A tyrosine sits in a loop on the iron import ATP-binding/permease protein IrtA from Actinomyces, next to a tryptophan and a valine. This greasy stretch and the arginine-rich surface around it form the site for a nanobody design.

The target sequence is: MGRGFQGAVLKMLRAPEHELAIIKAREAPPYTELTVQCPSLLGPGTNLPPTSWVRMWIPEGGREHQRAYTLTCLDREAATAQILVLHHDPAGPASRWALRAEPGSSVSVQLLGGTSYRTPADGDRMLLVGDLASAPAIAEAVEAAPPGCTVEVVMLAHADDWLPRASRPHRMSLVDPEAAEAVVLEEVDGAIGATARGGAPDWTWVALEMRLNRAVRRHLVSSGLERRSIQHQAYWVRGRAMGTTSSASSPR

The starting nanobody is: EVQLVESGGGLVQPGGSLRLSCAASGFPFAQSNMSWVRQAPGKGLEWVATILAINGAADYVDSVQGRFTISRDNAKKSLYLQMNSLRAEDTAVYYCARDDDNYDDVEERFKKRGQGTLVTVSS

Structure prediction before any mutation:
Amino acid sequence: MGRGFQGAVLKMLRAPEHELAIIKAREAPPYTELTVQCPSLLGPGTNLPPTSWVRMWIPEGGREHQRAYTLTCLDREAATAQILVLHHDPAGPASRWALRAEPGSSVSVQLLGGTSYRTPADGDRMLLVGDLASAPAIAEAVEAAPPGCTVEVVMLAHADDWLPRASRPHRMSLVDPEAAEAVVLEEVDGAIGATARGGAPDWTWVALEMRLNRAVRRHLVSSGLERRSIQHQAYWVRGRAMGTTSSASSPR
Amino acid sequence: EVQLVESGGGLVQPGGSLRLSCAASGFPFAQSNMSWVRQAPGKGLEWVATILAINGAADYVDSVQGRFTISRDNAKKSLYLQMNSLRAEDTAVYYCARDDDNYDDVEERFKKRGQGTLVTVSS
């Protein structure tokens, strides 16, 4: 993937940095929504399939912190996108930075990769499983789904959480974010039943906390889904360090 | 082709510290979840720690939590394991691995790993 950038021929070359100009910041708890512009990254020349993310370099206290964020609501003509910064307690550098972000400021990013996303075929029975951290990616995947697809989402979130939503029809089932693994798997089984008329989902996306992500994936395979039909990406680790710092614990 | 080269192992007394390093090439390091795994003499592979590509969050096996710190430097394509308060049971060959989370079986999950570096903790 280091060689996937245009013009890079040496394996020692780093991905280019881009400057995202902040043109609007809006509070949408539990997120801050940033509208950003960057012709070099968000214009038509860069491959940005649904669920694409950037590595953001957050300055604080004379240091730079790395955090990954999903690009949403891409407008390739205007070269704009949105980034949803999820807030946690205790707040981290990115949360503090996003709360103070103003139009006219900028932040450095690198396009370092995508997820395992594969374009659904029209008519696919789609199942997506995620939480507040992956909700932006899920919304992008659902929005991009061909019109003949059926879409079931299992979302670990509270009923009063604001969530980015796709405009196309889909069904969303909420699960308590603190639910035991067995409860999550039961809800996944329910969603499998809702997508299948005698069969398994054709296209599945799982984007959760690391240990739960693997548990859901294992469960889907044992339920008969083909491994290649299951796309997955762990988005965070419960009770462990967040971001690139080695000693910070995740709030949950 | 995936290449992973571990270094920094050695003999250390209980309570001591070591820092392991891993040089990676031949795959998109910055986009890959990375792990340290170990194999004690006569034992199977044991997962030690994982660091996520997406945000650098890390998780550890319970026996090393609070003593070991995994970190990465994407610019240098390097993975690290800082090991503090070492114990005799930490004696093992330590491997740097690209984490293939498509698999639950440790041999398949960590199939892409280096030759290892020996850590011996002995009084």
């Amino acid at each position: 993937m280091g060689r996937g950038f245009q013009g890079a021929v040496l394996k020692m070359l780093r991905a280019p940095e881009h400057e995202l100009a902040i043109i609007k910041a809006r509070e949408a708890p539990p997120y801050t929504e940033l509208t950003v512009q960057c012709p070099s990254l968000l214009g038509p020349g860069t491959n940005l399939p649904p669920t694409s993310w950037v590595r953001m370099w957050i300055p604080e206290g004379g240091r730079e912190h790395q955090r990954a964020y999903t690009l949403t609501c891409l407008d390739r003509e205007a070269a704009t996108a949105q980034i949803l910064v999820l807030h946690h307690d205790p707040a981290g550098p990115a949360s503090r930075w996003a709360l103070r972000a103003e139009p006219g400021s900028s932040v450095s990013v690198q396009l370092l990769g995508g997820t395992s996303y594969r374009t659904p075929a029209d008519g696919d029975r789609m199942l997506l499983v995620g939480d507040l951290a992956s909700a932006p990616a899920i919304a992008e995947a659902v929005e991009a789904a061909p019109p003949g697809c059926t879409v079931e989402v299992v979302m670990l979130a509270h009923a009063d959480d604001w969530l980015p939503r796709a405009s196309r029809p889909h069904r969303m089932s909420l699960v308590d974010p603190e639910a035991a693994e067995a409860v999550v798997l039961e809800e996944v089984d329910g969603a499998i039943g809702a997508t299948a008329r005698g069969g398994a989902p054709d296209w599945t996306w799982v984007a959760l906390e690391m240990r739960l992500n693997r548990a859901v994936r294992r469960h889907l395979v044992s339920s008969g889904l083909e491994r290649r039909s299951i796309q997955h990406q762990a988005y965070w680790v419960r009770g462990r360090a967040m971001g690139t710092t080695s000693s910070a614990s995740s709030p949950r | 082709e995936v290449q992973l080269v571990e270094s920094g192992g050695g003999l250390v007394q209980p309570g001591g510290s070591l820092r392991l390093s891993c040089a990676a090439s031949g795959f998109p390091f910055a986009q890959s979840n990375m792990s340290w795994v170990r194999q004690a003499p006569g034992k199977g592979l044991e997962w030690v720690a994982t660091i996520l590509a997406i945000n650098g969050a890390a998780d550890y096996v319970d026996s090393v939590q609070g003593r070991f710190t995994i970190s990465r430097d994407n610019a240098k394509k390097s993975l690290y394991l800082q090991m503090n308060s070492l114990r005799a049971e930490d004696t093992a060959v330590y491997y740097c691995a690209r984490d293939d989370d498509n698999y639950d079986d440790v041999e398949e999950r960590f199939k892409k790993r280096g030759q290892g570096t020996l850590v011996t903790v002995s009084s």

Nothing here was measured in an experiment: structures and binding effects alike are computed. Residues are numbered sequentially along each chain, without an antibody numbering scheme.

At the start, the nanobody's CDR2 loop lies against that tyrosine, target Y235, while CDR3 reaches target H232 and several helical arginines. Each variant is built on the best design so far and compared with it.

The first variant combines T50Y and D101G. Binder T50 rests against target M210, and binder D101 against target H232. Predicted affinity is far lower. The nanobody no longer settles into a reliable position, so there are no new contacts to read. A bulky tyrosine may crowd the interface, or glycine may loosen CDR3, but the two effects cannot be separated.

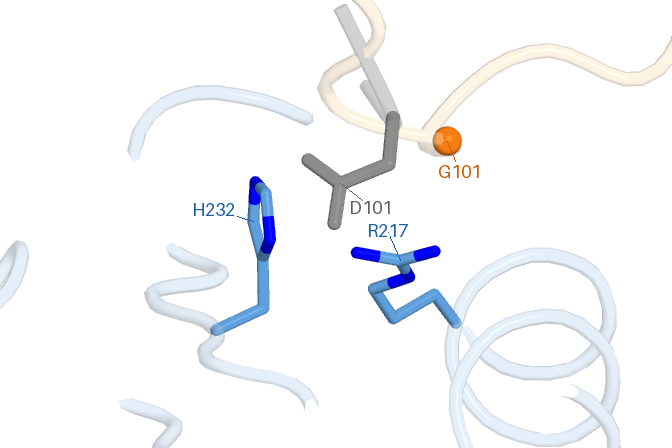
D101G beside target R217 and H232, with the old side chain in gray, the new residue in orange and the target's residues in blue. Here and below, any dashes link polar atoms that lie close in one sampled model; only those that persist from model to model count as bonds in the text.

Next come Q31A and N102D. In CDR1, Q31 touches target L112 and G113 and hydrogen-bonds to the L112 backbone. In CDR3, N102 hydrogen-bonds to target H232 and, through its backbone, to R217 and R227. The pair is computed to be favorable, and both substitutions are kept. A31 only grazes G113, while D102 retains the hydrogen bonds and also leans on R227. An acid near arginines is plausible, as is trimming a flexible glutamine, but neither can claim the gain alone.

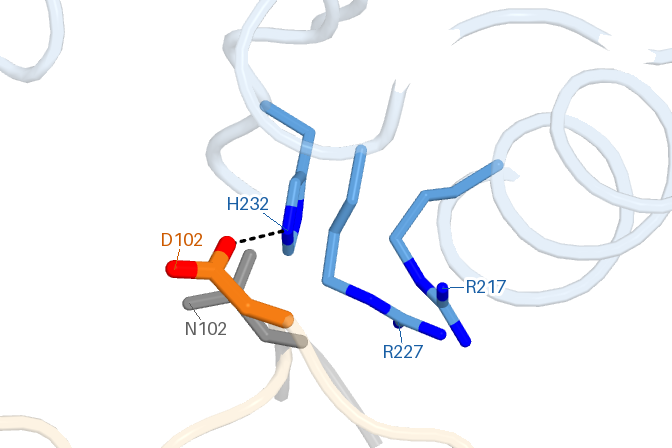
N102D with target R217, R227 and H232.

I54Y puts an aromatic ring in CDR2, where the isoleucine nestles among target W53, A68 and Y235. This variant underperforms in silico. The tyrosine keeps those neighbors and adds Q233, but the nanobody shifts on the target. Its size or its polar hydroxyl may be awkward in this largely nonpolar spot.

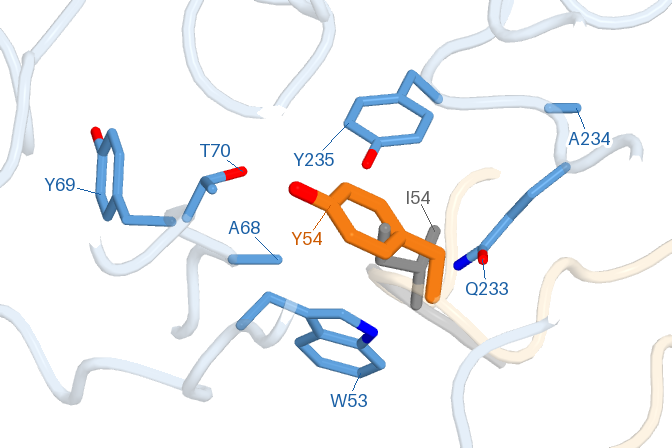
I54Y among target W53, A68, Q233 and Y235.

Another variant pairs T50V with D101E. T50 touches target M210, and in the best design so far D101 forms a salt bridge with target R214, a backbone hydrogen bond to R217 and a contact with H232. The combination is predicted to destabilize the complex severely. V50 still meets M210, but the nanobody moves and E101 is left with a backbone hydrogen bond to H232. Glutamate's extra carbon may misplace the charge, although the valine could also contribute.

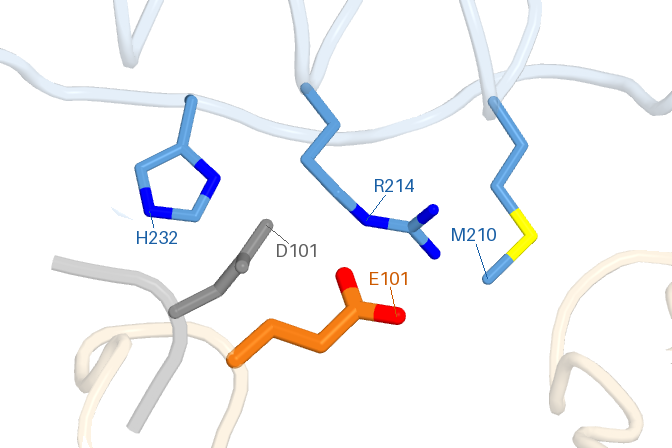
D101E near target M210, R214 and H232.

T50V is then tried with D102E, changing the threonine beside target M210 and the aspartate that bonds to target R217, R227 and H232. The result is a much poorer predicted binder. V50 again holds its contact, while E102 loses the hydrogen bonds and merely rests on H232. This turn of CDR3 may need short side chains, though both glutamate variants also carry T50V, which clouds the inference.

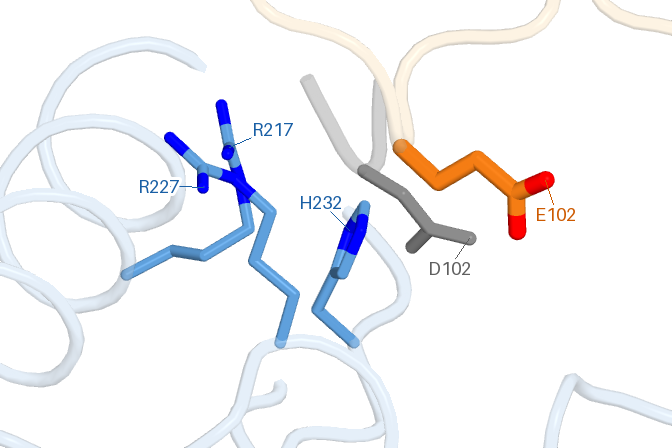
D102E alongside target R217, R227 and H232.

In CDR2, L52I and A57D arrive together. At this stage L52 touches only target A234, and A57 touches target V237. Predicted affinity is higher, and both are carried forward. With the nanobody repositioned, I52 spreads across target M210, A234, Y235, W236 and V237. D57 forms a salt bridge with target R67, lies against W236 and V237, and hydrogen-bonds to the V237 backbone. A closer hydrophobic fit, new polar anchoring or both could explain the gain.

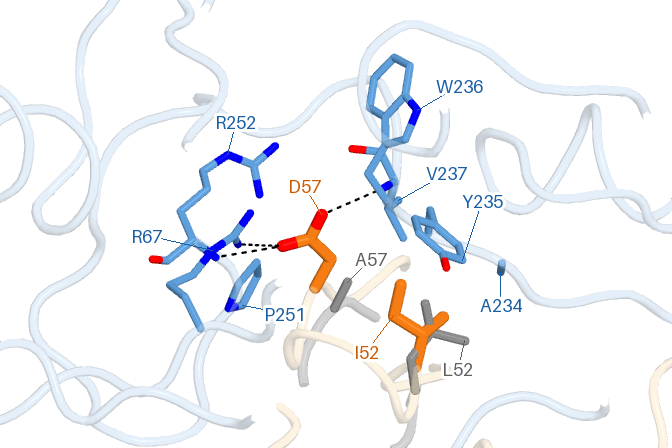
L52I and A57D with target R67 and the stretch from A234 to V237.

The next variant carries I54V and D104R. I54 now sits against target W53 and Y235, while D104 in CDR3 makes salt bridges with target R214, R217 and R218. The change is computed to be strongly unfavorable. V54 trades W53 for Q233, and R104 loses the salt bridges, hardly reaching R218. Placing a positive charge among arginines is the likeliest problem, though the smaller valine may add to it.

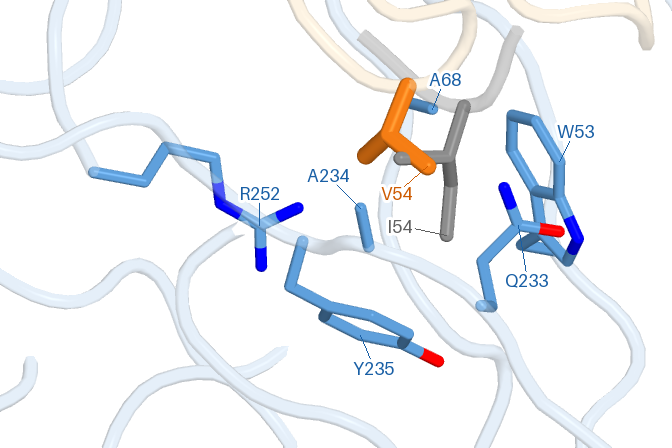
I54V near target W53, Q233 and Y235.

I51Q alters a CDR2 residue that has no lasting contact with the target. Predicted affinity is essentially unchanged, and the isoleucine stays. Glutamine finds no steady partner either, which suggests that this position contributes little directly to the interface.

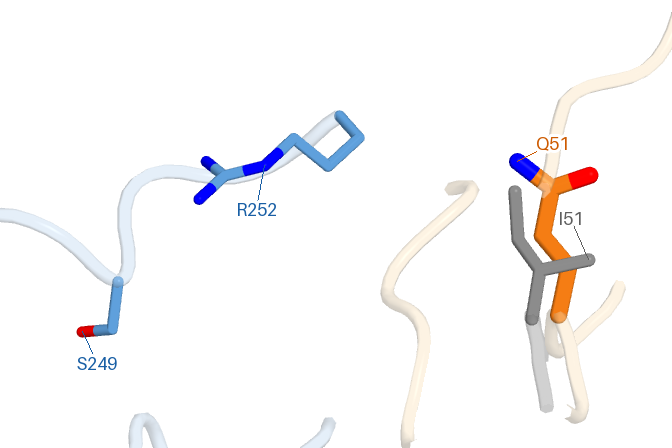
I51Q with target S249 and R252.

T50L replaces the threonine against target M210 with a larger, purely nonpolar side chain. It performs about equally in silico and is not adopted. L50 touches M210, but binder I52 stops doing so, so one contact may simply replace another. Threonine is evidently not essential here.

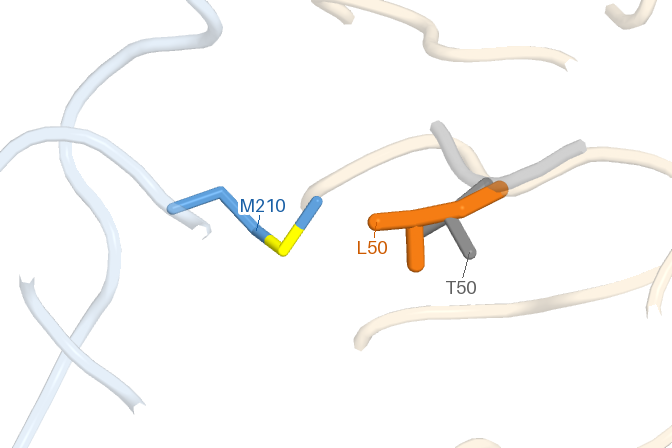
T50L next to target M210.

G56D adds an acid to CDR2 at a glycine with no consistent target contact. This variant outperforms the best design so far in silico and takes its place. D56 only brushes target Q66, while the nanobody shifts and its framework residue Q65 comes to rest on target R240. These contacts do not clearly explain the gain. Longer-range attraction to a positive surface or a change in loop shape might.

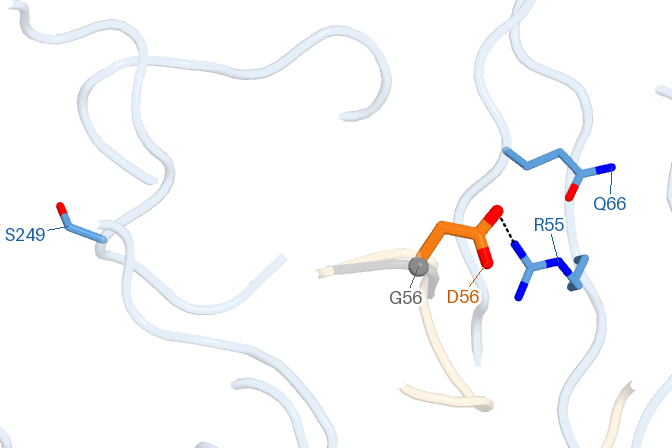
G56D near target R55, Q66 and S249.

Next door, N55W replaces an asparagine that hydrogen-bonds to the backbone of target Y235. Predicted affinity falls sharply. Yet tryptophan keeps a hydrogen bond to that backbone and adds packing against target Y69, Y235 and R252, so the contacts alone do not account for the loss. Perhaps a large ring strains a turn that suits compact asparagine.

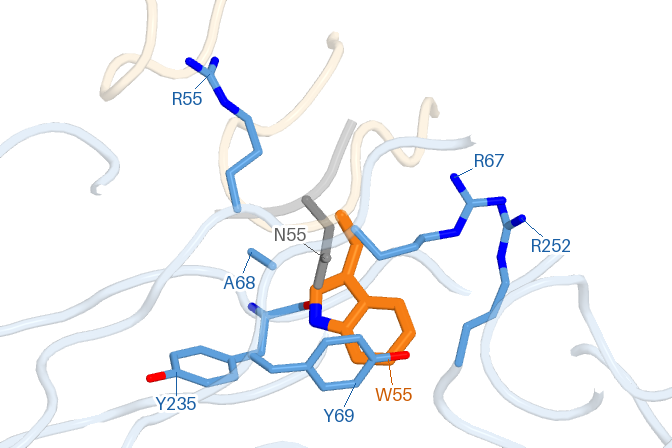
N55W among target residues including Y69, Y235 and R252.

D59G removes a CDR2 side chain that touches target M210 and V237 and forms salt bridges with R211 and R240. The substitution is computed to be roughly neutral, and D59 is retained. Glycine makes only glancing contact, and binder D62 also loses its salt bridge to R240. Such charge pairs may earn little overall, since forming them costs both partners some of their contact with water.

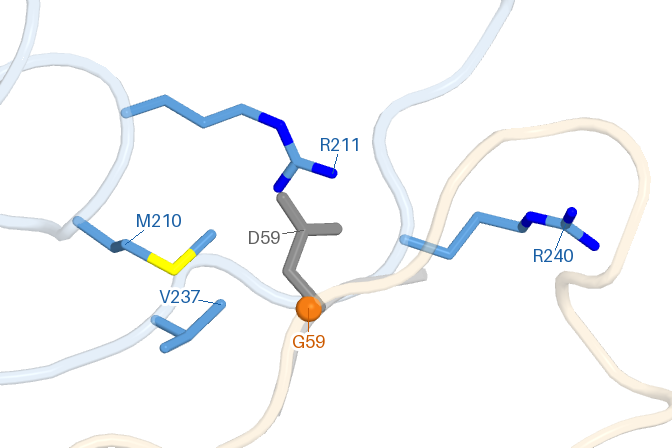
D59G with target M210, R211, V237 and R240.

I54V returns, this time with D104E. I54 lies among target W53, A68 and Y235, and D104 pairs with target R214, R217 and R218. This is a poorer predicted binder. V54 loses W53, although it touches Q233 and Y235 and makes a backbone hydrogen bond with A68. E104 keeps only R218. The loss is milder than with I54V and D104R in an earlier background, consistent with negative charge mattering at position 104.

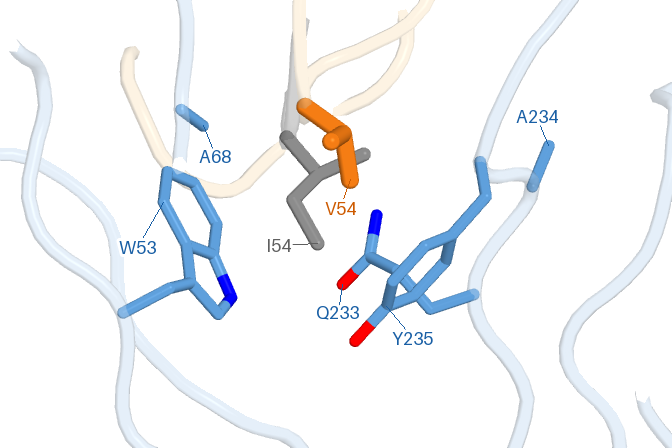
I54V beside target W53, A68, Q233 and Y235.

Combining N55Y with D104E changes both the asparagine bonded to the target Y235 backbone and the aspartate facing the helical arginines. The variant underperforms by a wide margin in silico. Y55 leans on target A68 and Y235 without the hydrogen bond, and E104 reaches R214 and R218 but not R217. Either could hurt, though the echo of N55W suggests that large rings are unwelcome at position 55.

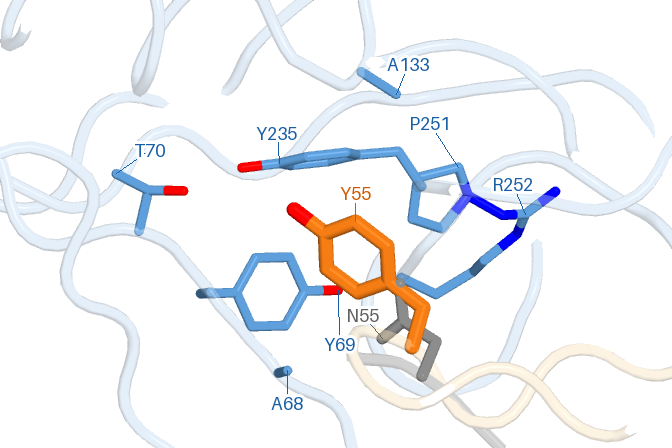
N55Y near target A68, Y69 and Y235.

I54F offers target W53, A68 and Y235 a phenyl ring in place of the isoleucine they touch. Predicted affinity stays about level, and I54 remains. Phenylalanine meets the same residues. Since a ring is tolerated, tyrosine's earlier penalty may have come from its hydroxyl, although the surrounding design has changed since then.

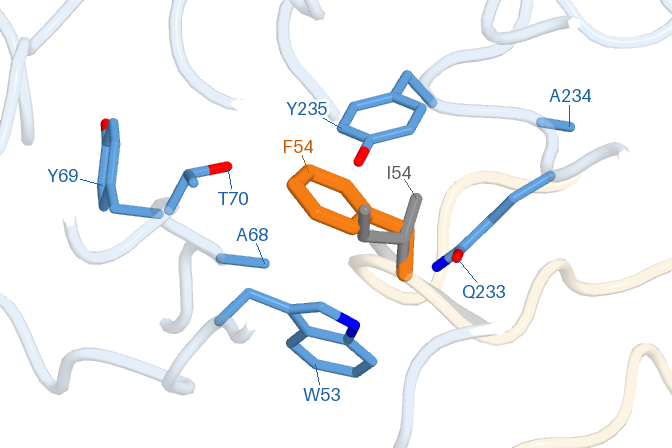
I54F among target W53, A68 and Y235.

D102N restores the starting residue where aspartate hydrogen-bonds to target H232 and, through its backbone, to R217 and R227. It is predicted neither to stabilize nor to destabilize the complex appreciably, and D102 stays. Asparagine makes the same bonds, so shape seems to matter more than charge here. This hints that Q31A contributed to the earlier gain, though it was never tested alone.

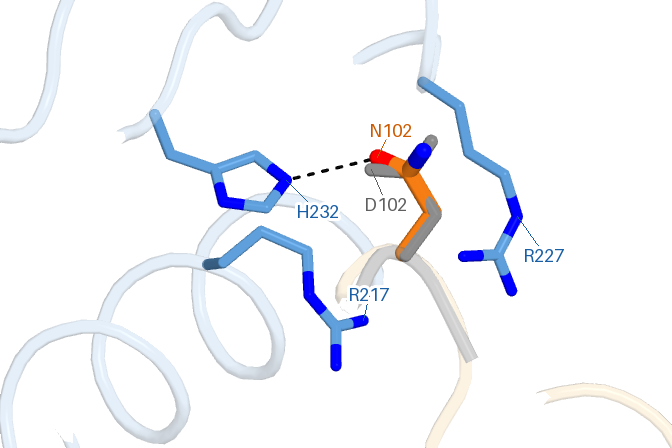
D102N with target R217, R227 and H232.

The best design overall carries Q31A, L52I, G56D, A57D and N102D, and it is a far better predicted binder than the starting nanobody.

Its sequence is: EVQLVESGGGLVQPGGSLRLSCAASGFPFAASNMSWVRQAPGKGLEWVATIIAINDDADYVDSVQGRFTISRDNAKKSLYLQMNSLRAEDTAVYYCARDDDDYDDVEERFKKRGQGTLVTVSS

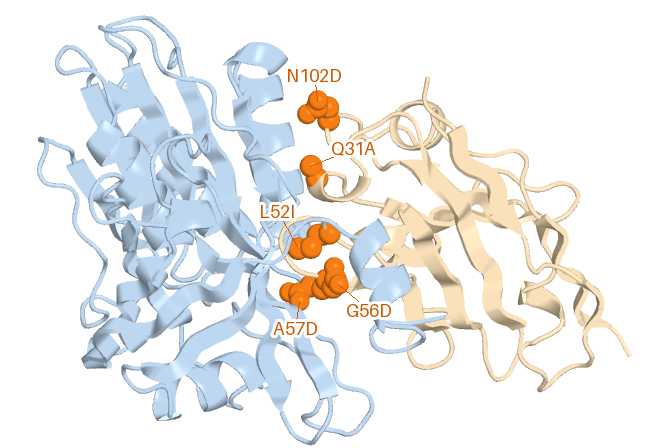
The whole final complex, with the target in pale blue, the nanobody in pale orange and the side chains that differ from the start as orange spheres.

Against IrtA, the predictions favor a snug hydrophobic center bordered by short acidic side chains. In CDR2, that means isoleucine at binder position 52 against target M210, A234, W236 and V237, and isoleucine or phenylalanine at 54 against target W53, A68 and Y235. A compact asparagine at 55 bonds to the Y235 backbone. Aspartate is favored at 56 by itself, and at 57 in company with I52.

In CDR3, the predictions favor aspartate at 101 and 104, facing the target helix that carries R214, R217 and R218, and aspartate or asparagine at 102 for the hydrogen bonds to target H232, R217 and R227. Elsewhere there is some freedom, with leucine tolerated at binder position 50, glutamine at 51 and glycine at 59.

The clearest things to avoid are a large aromatic at 55 and tyrosine at 54. Paired substitutions also warn against arginine at 104, glycine at 101, valine at 54, valine or tyrosine at 50, and lengthening the aspartates at 101, 102 or 104 to glutamate. Even on this positive surface, the predictions favor an acid whose length fits its place.